The target was a tRNA uridine(34) hydroxylase N-terminal domain-containing protein from Gammaproteobacteria.

Target sequence: MTTTLQTPPIVVAALYKFVTLSDFEALREPLRQTMLDNDVKGTLLLAKEGINGTVAGSREGIDGLLAWLTADPRLADIDHKESYCDETPFYRTKVKLKRDRHVRRARYRSQRHCRYLC

Starting nanobody, numbered sequentially along the chain: DVQLVESGGGLVHPGGSLRLSCAASGRTFSIAAMGWFRQAPGKDREFVAAIYRSSGRTYYADSVQGRFTISRDNDKNSVYLQMNSLKPEDTAVYYCAAISATRGDGGYDFDQYWGRGTQVTVSS

This is the structural model for those sequences.
């Protein structure tokens, strides 16, 4: 009997949608906890004008996060792009609030491990 | 990095039409989405419409669905908002917005850019 053990790839998802989120401040902690519960790392920015960011997790973890997000009708059709890595490029889970119009960047330095399926 | 300049605002009677334009300049190759928000006096800024570069999908707020049409001209790095059947409730400053997405270490870096806005007034 032969058993093959294989590590599933890490899913890296870049998420974004323009939408009015009047309650964006109240969404921060539930979103952060959902990411933690699904072992999803990376950063999402919340603003009155929408959501964006880059996150990484298992296939199941990213699917769980997307299920939570899309349960909100305002986010049901959130755009995302996926790529795959051997190891997670992120170490921390962050949800940040953006309250003004000034240009901000949602980027984080990571280990350079995202080369497997790119 | 990206500059946005709106034009086309003005005064119009109820039932009238206006066409807003937003020209993007700078590092426009990184723009993933462009759209319009508006802010009426004493109210919060609200989403109006967006168009996404890769999919070409368009999105509209319920209050403007069927009356407003967003479109783009990729050669000119511009988006347009055709506003028909205008109502006094559409009176606001309209802001162009863009999301840029650049590939960084381990993911994408996102930035938001905003124009200065253009006034639309719908009044008898």
């Amino acid at each position: 009997m032969t058993t093959t053990l294989q590590t599933p790839p890490i899913v890296v998802a870049a998420l974004y949608k323009f939408v009015t989120l009047s309650d964006f401040e109240a969404l921060r902690e539930p979103l952060r906890q959902t990411m933690l519960d699904n072992d999803v790392k990376g950063t999402l920015l919340l603003a009155k004008e929408g959501i964006n960011g880059t996150v990484a997790g298992s296939r199941e973890g990213i699917d769980g996060l997307l299920a939570w997000l899309t349960a909100d009708p305002r986010l049901a059709d959130i755009d995302h792009k996926e790529s795959y890595c051997d190891e997670t490029p992120f170490y921390r889970t962050k949800v940040k609030l953006k309250r003004d119009r000034h240009v901000r960047r949602a980027r984080y330095r990571s280990q350079r491990h995202c080369r497997y399926l790119c | 990095d990206v500059q946005l300049v709106e034009s086309g605002g003005g005064l119009v009677h109820p039932g009238g039409s206006l066409r807003l334009s937003c020209a993007a300049s700078g590092r426009t190759f990184s723009i993933a989405a462009m759209g319009w928000f508006r802010q009426a006096p004493g109210k919060d800024r609200e989403f109006v419409a967006a168009i996404y570069r890769s999919s070409g999908r368009t999105y509209y707020a319920d209050s403007v669905q069927g009356r407003f049409t967003i479109s783009r001209d990729n050669d000119k790095n511009s988006v347009y908002l055709q506003m028909n059947s205008l109502k006094p409730e559409d009176t606001a400053v309209y802001y162009c917005a863009a999301i840029s997405a650049t590939r960084g270490d381990g993911g994408y870096d996102f930035d938001q850019y905003w124009g200065r806005g253009t006034q639309v007034t719908v009044s008898s």

All structures and binding outcomes described here were predicted by computation, and none was measured in an assay.

The first step, A33K in the binder's CDR1, gave a predicted loss. The alanine had rested against target F18, and with lysine the complex could not be modelled reliably. A long, charged side chain was probably a poor match for the space beside that aromatic ring. The starting design remained the parent.

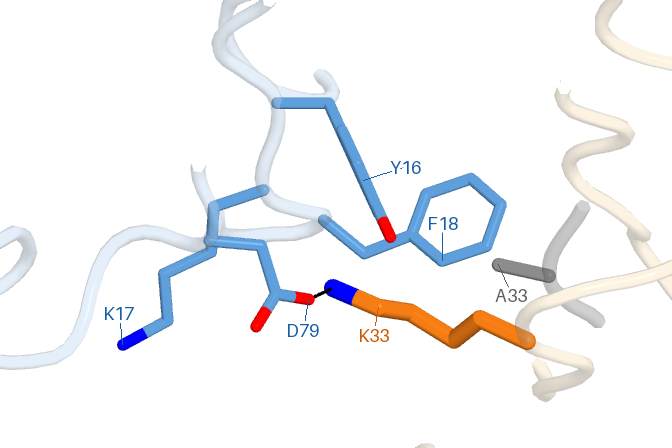
A33K near target Y16, K17, F18 and D79, with the old side chain gray, the new one orange and the target's residues blue. Throughout, dashed lines are the polar contacts of just the one model drawn; the discussion ignores those that don't recur across predictions.

F110I, in CDR3, produced a large predicted gain and became the parent. The phenylalanine had touched target A14, Y16, N52 and G53, and isoleucine kept all but G53. Elsewhere, binder A101 and Y108 reached target K81 and binder Q112 reached N52, while binder A33 loosened from F18 and binder Y59 lost K17 and its hydrogen bond to the D77 backbone. A smaller, branched hydrophobe may have let the loop settle better against the target's strands.

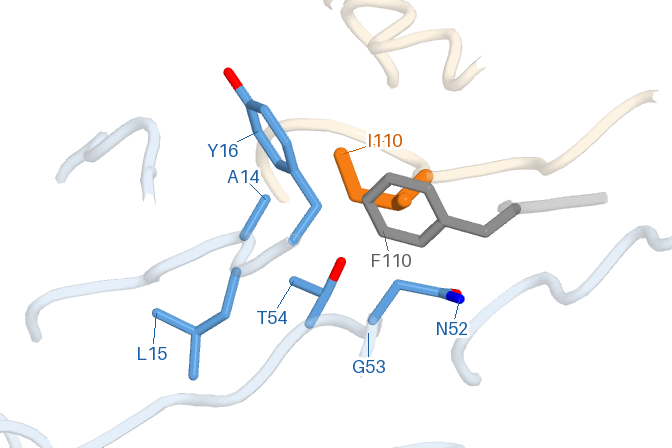
F110I beside target A14, Y16, N52 and G53.

Together, A50P, Y59T, I99T and Y113S were strongly disfavored by the calculation. In CDR2, P50 lost the alanine's contact with target F18, and T59 only grazed D77, where the tyrosine had packed. In CDR3, T99 kept target Y16 and F18 but offered them a more polar surface, and S113 lost a faint contact with R107. Weaker packing plausibly outweighed a new salt bridge from binder D111 to target R105, though no single substitution could be blamed.

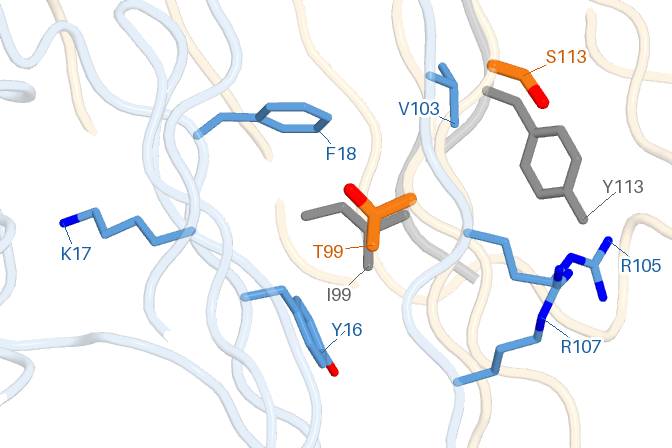
I99T and Y113S with target Y16, F18, R105 and R107.

A predicted loss followed G104Q in CDR3. The glycine had brushed target Y116, and glutamine found no lasting partner. So small a change in contacts did not explain the result, although the loop may have benefited from glycine's flexibility.

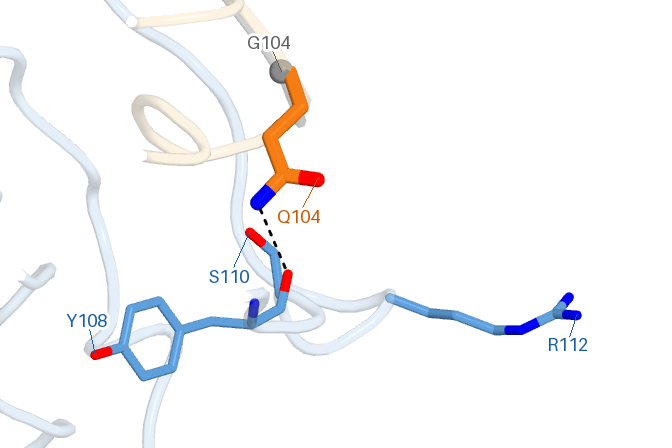
G104Q with target Y108, S110 and R112.

Q112M, also in CDR3, was disfavored by the calculation. Methionine kept the glutamine's contact with target N52 and added F18, a reasonable partner for a nonpolar chain. However, binder R45 in the framework now lay against target R101, and repulsion between these positive charges may have cancelled any benefit.

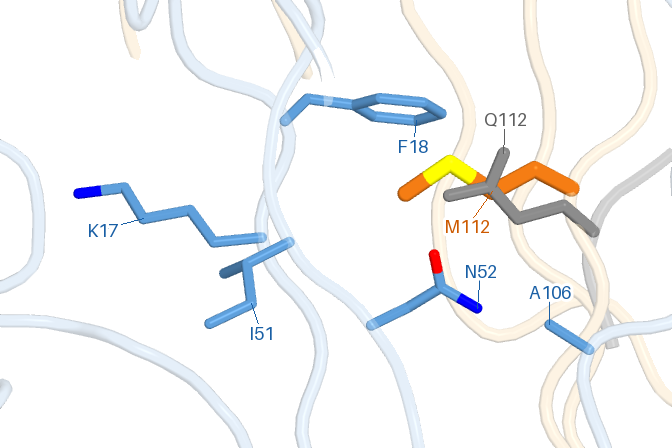
Q112M near target F18, I51 and N52.

The next step combined G104Y, D109E, I110F and Q112Y in CDR3, for a large predicted loss. Binder Y104 packed against target Y108 and R109, and E109 formed a salt bridge with target R107, where the old residues had made only glancing contacts. Binder F110 regained G53, while Y112 added F18 and hydrogen bonds to N52 and the R104 backbone. Binder A101 lost target K81. The richer contacts did not account for the outcome, but the set had reversed F110I, which probably contributed.

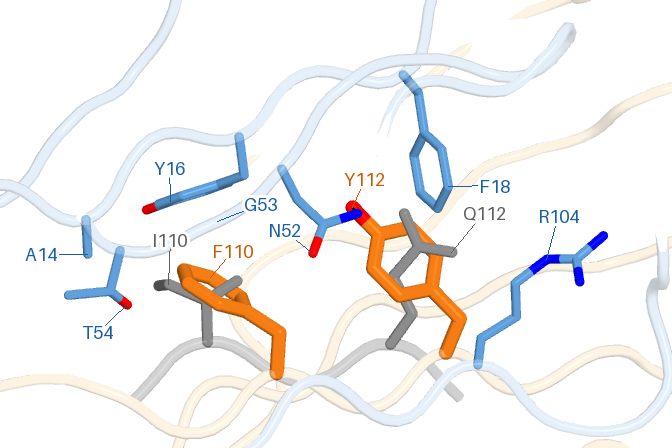
I110F and Q112Y among target A14, Y16, F18, N52 and R104.

On its own, Y52V in CDR2 brought a large predicted loss. The tyrosine had packed against target Y16 and hydrogen-bonded to the F18 backbone, whereas valine touched only D79. A short, nonpolar side chain seemed ill suited to a position facing backbone polar groups and an acidic residue.

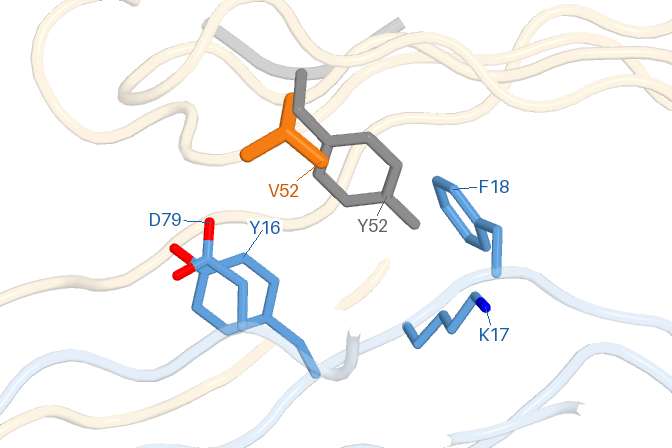
Y52V beside target Y16, K17, F18 and D79.

The calculation strongly disfavored A33P, G35H, A97G and G106N as a group. In the parent, binder A33 and G35 had skimmed target F18, A97 had packed against it, and G106 had lain loosely near V12, T54 and F90. No dependable binding mode emerged for the variant. Reshaping the small residues around F18 was one plausible cause, and restricting CDR3 at position 106 was another.

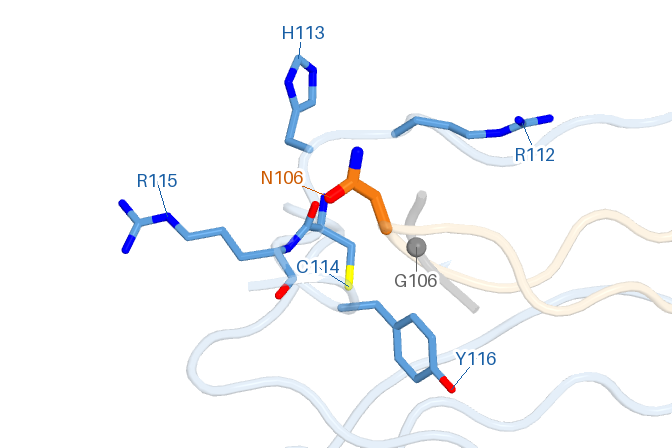
G106N laid onto the parent's pose, with target R112, H113, C114 and Y116.

G35L, D109S and I110V together also gave a large predicted loss. The model could not place this variant with confidence, so only the old contacts offered clues: binder G35 had been at the edge of target F18, D109 near S110 and R112, and I110 on A14, Y16 and N52. Leucine may have crowded F18, but the substitutions were not separated.

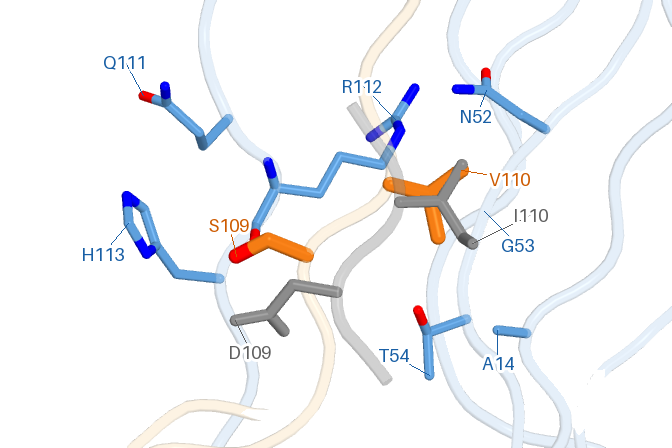
I110V and D109S with target A14, N52, T54 and R112.

With D109E, I110F and Q112F, the outcome was a large predicted loss. Binder I110 and Q112 had both touched target N52, D109 had made only light contacts, and the variant's position on the target was uncertain. Restoring the bulky F110 was a reasonable suspect, since that position had been tested alone in F110I.

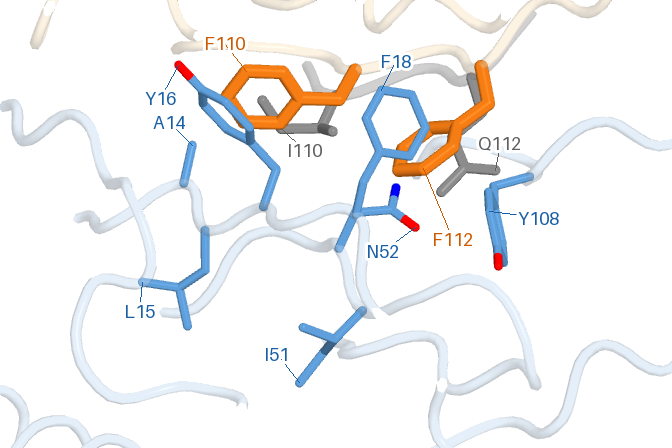
I110F and Q112F near target A14, Y16, F18 and N52.

Y52W, R103K, D105S and Y108F were jointly disfavored by the calculation. Binder W52 kept target Y16 and added K17 and D79, but lacked the tyrosine's hydrogen bond to the F18 backbone, which binder Y59 now engaged instead. Binder F108 preserved the backbone hydrogen bond to T54 and the packing on K81, and positions 103 and 105 stayed peripheral. Binder A50 lost F18 and Y59 lost D77, so the rearrangement of CDR2 may have been the main cost.

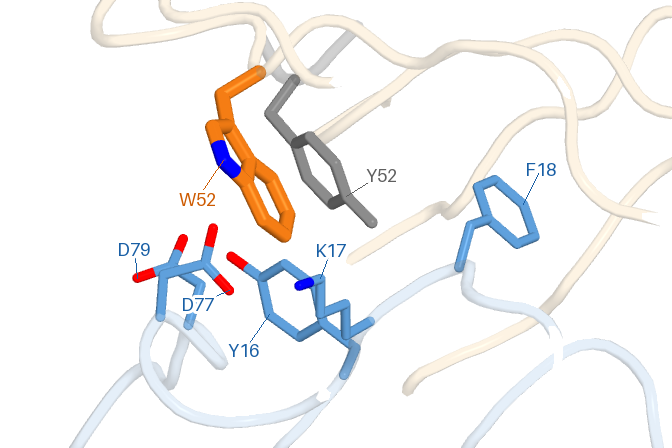
Y52W beside target Y16, K17, F18, D77 and D79.

Y108W alone, in CDR3, led to a predicted loss. Tryptophan retained the tyrosine's links to target T54 and K81, added packing on A14 and E82, and hydrogen-bonded to the E82 backbone. Meanwhile, binder Q112 came away from target N52. The larger ring may have gained local contacts by displacing the rest of the loop.

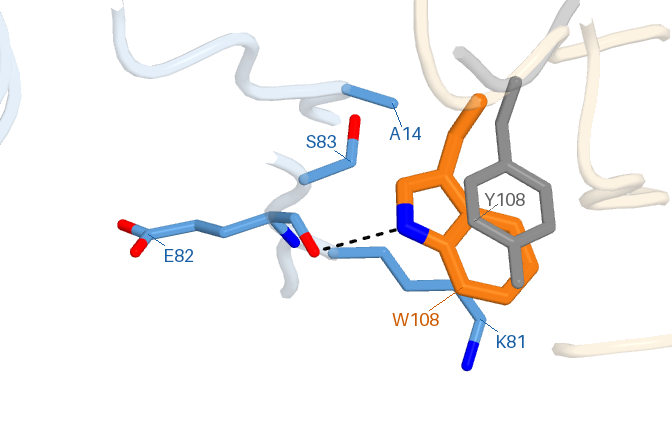
Y108W with target A14, K81, E82 and S83.

A large predicted loss came from Y59W, Y108Q and I110G. In the parent, these binder positions had packed against target D77, against K81, and against A14, Y16 and N52, respectively. The variant yielded no trustworthy complex. Removing both an aromatic ring and a branched hydrophobe probably left CDR3 too little nonpolar surface to hold the strands.

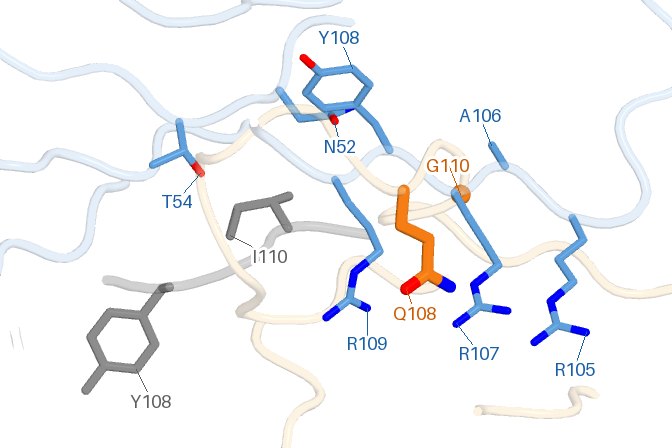
I110G and Y108Q laid onto the parent's pose, with target N52, T54, R105 and R107.

The CDR3 combination D105A, G107Y and Q112F was favored by the calculation and became the parent. Binder G107 had hardly reached the target, whereas Y107 packed against V12, T54, P89 and F90. Binder F112 added target F18 to the glutamine's N52 contact, and position 105 remained marginal. Binder I110 also gained a backbone hydrogen bond to N52, and R45 a salt bridge to target E49. Covering a largely nonpolar patch with the tyrosine ring was an attractive explanation, though it was never tested alone.

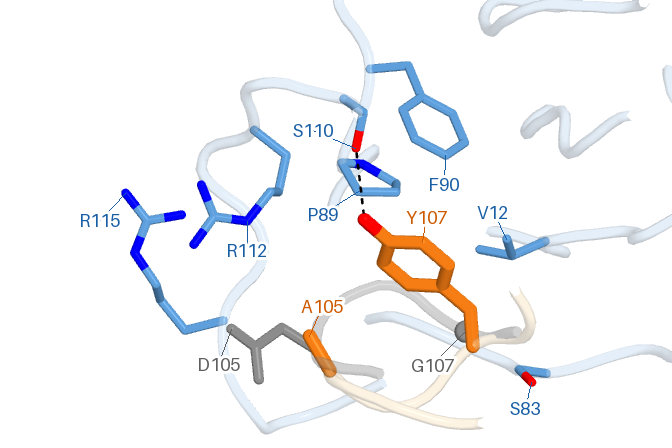
G107Y and D105A with target V12, P89, F90 and R115.

A33T, Y52R, S54R and I110V gave a predicted gain, and all were carried into the new parent. Binder T33 packed against target F18, which the alanine had by then only skimmed. Binder R52 gave up the tyrosine's Y16 and F18 contacts for a salt bridge with D77, a hydrogen bond to its backbone and packing on D79. Binder Y59 left D77 and took over the hydrogen bond to the F18 backbone. Binder V110 kept the isoleucine's contacts, while R54 brought a like charge close to target K81, which the serine had only brushed. Pairing arginine with the acidic patch may have outweighed that repulsion, but the credit belonged to the set.

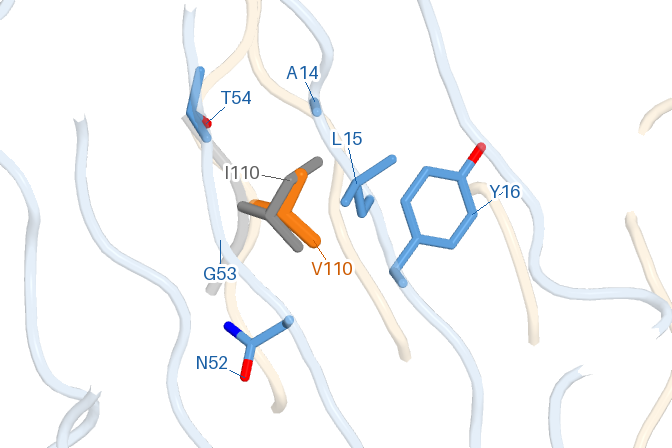
I110V against target A14, Y16, N52 and T54.

The single CDR3 substitution I99R was strongly disfavored by the calculation. Isoleucine had packed against target Y16, K17 and F18, and with arginine no convincing complex was found. Placing a long, positive side chain in a mostly hydrophobic contact, next to a lysine, was probably costly.

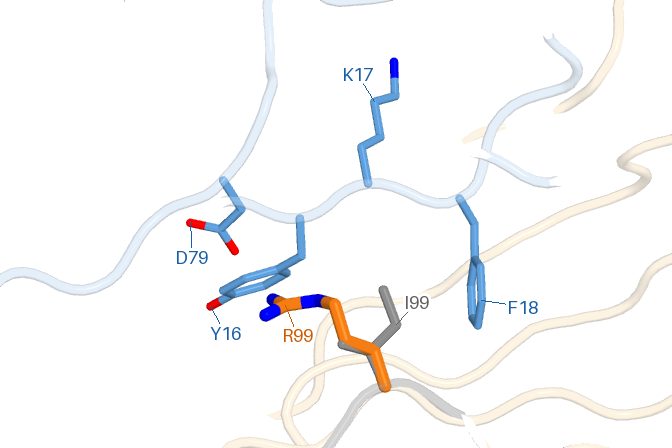
I99R laid onto the parent's pose, beside target Y16, K17, F18 and D79.

R52Q, Y107K, D109F and Y113P resulted in a large predicted loss. The set removed the charge that had paired with target D77 and the ring that had covered V12, P89 and F90, while binder D109 and Y113 had made only faint contacts. Either removal could have mattered, but the binding mode was too uncertain to tell.

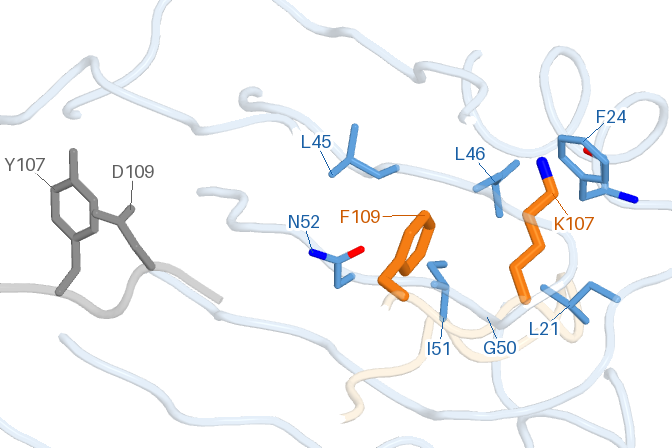
Y107K and D109F laid onto the parent's pose, with target L45, L46, I51 and N52.

A98V, A101Q and D109Y, all in CDR3, were disfavored by the calculation. Each new binder residue behaved like the old one: V98 grazed target F18, Q101 packed against K81, and Y109 grazed T54. Binder F112 gained target G50, but F47 lost its packing on T20 and V110 its packing on N52. The extra bulk seemed to disturb neighboring contacts for little return.

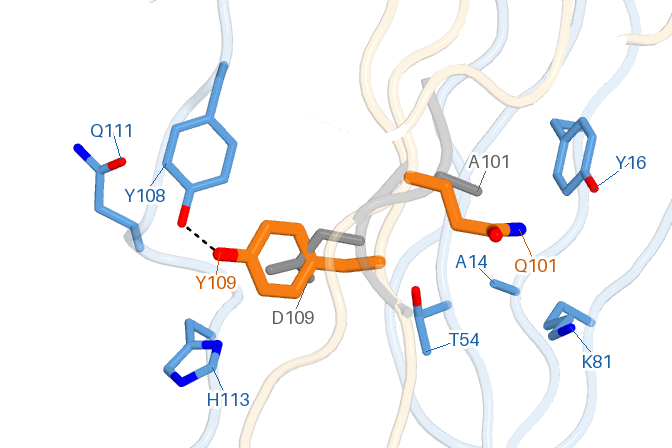
D109Y and A101Q near target A14, Y16, T54 and K81.

The best design overall was the parent established by A33T, Y52R, S54R and I110V. It differed from the start by A33T, Y52R, S54R, D105A, G107Y, F110V and Q112F, and showed a large predicted gain over it, with a confidently modelled interface.

Final sequence: DVQLVESGGGLVHPGGSLRLSCAASGRTFSIATMGWFRQAPGKDREFVAAIRRRSGRTYYADSVQGRFTISRDNDKNSVYLQMNSLKPEDTAVYYCAAISATRGAGYYDVDFYWGRGTQVTVSS

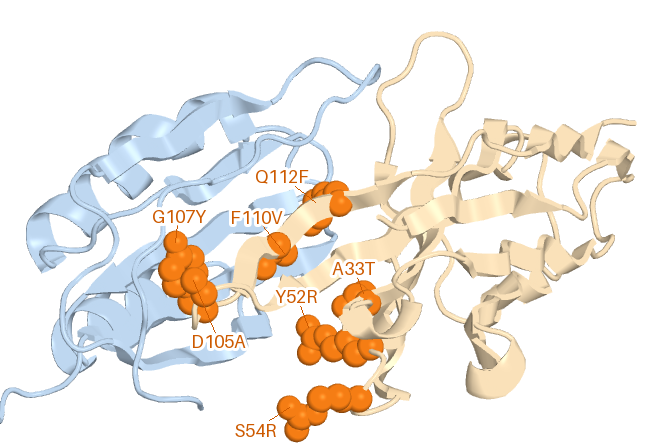
The whole final complex, with the target pale blue, the binder pale orange and the side chains that differ from the start as orange spheres.

The predictions favored a binder that enclosed target F18 with uncharged side chains: compact T33 and A97, aliphatic I99, and aromatic F37, F47 and F112. In CDR3, they favored isoleucine or valine at 110 against target A14, Y16 and N52, and tyrosine at 108 against K81, with its backbone bonded to T54. The favored combinations also placed a tyrosine at 107 over target V12, P89 and F90, and an arginine at 52 against D77 and D79. At the rim, binder D44 and R45 paired with target K48 and E49, although neither position was varied.

The calculation disfavored positive charges beside F18 at binder positions 33 and 99, valine at 52, phenylalanine at 110, tryptophan at 108, glutamine at 104 and methionine at 112. Enlarging G35 also looked risky, though it was tried only alongside other substitutions. Extra contacts often accompanied a predicted loss, so the predictions favored side chains that suited their own patch of the target and left neighboring contacts well seated.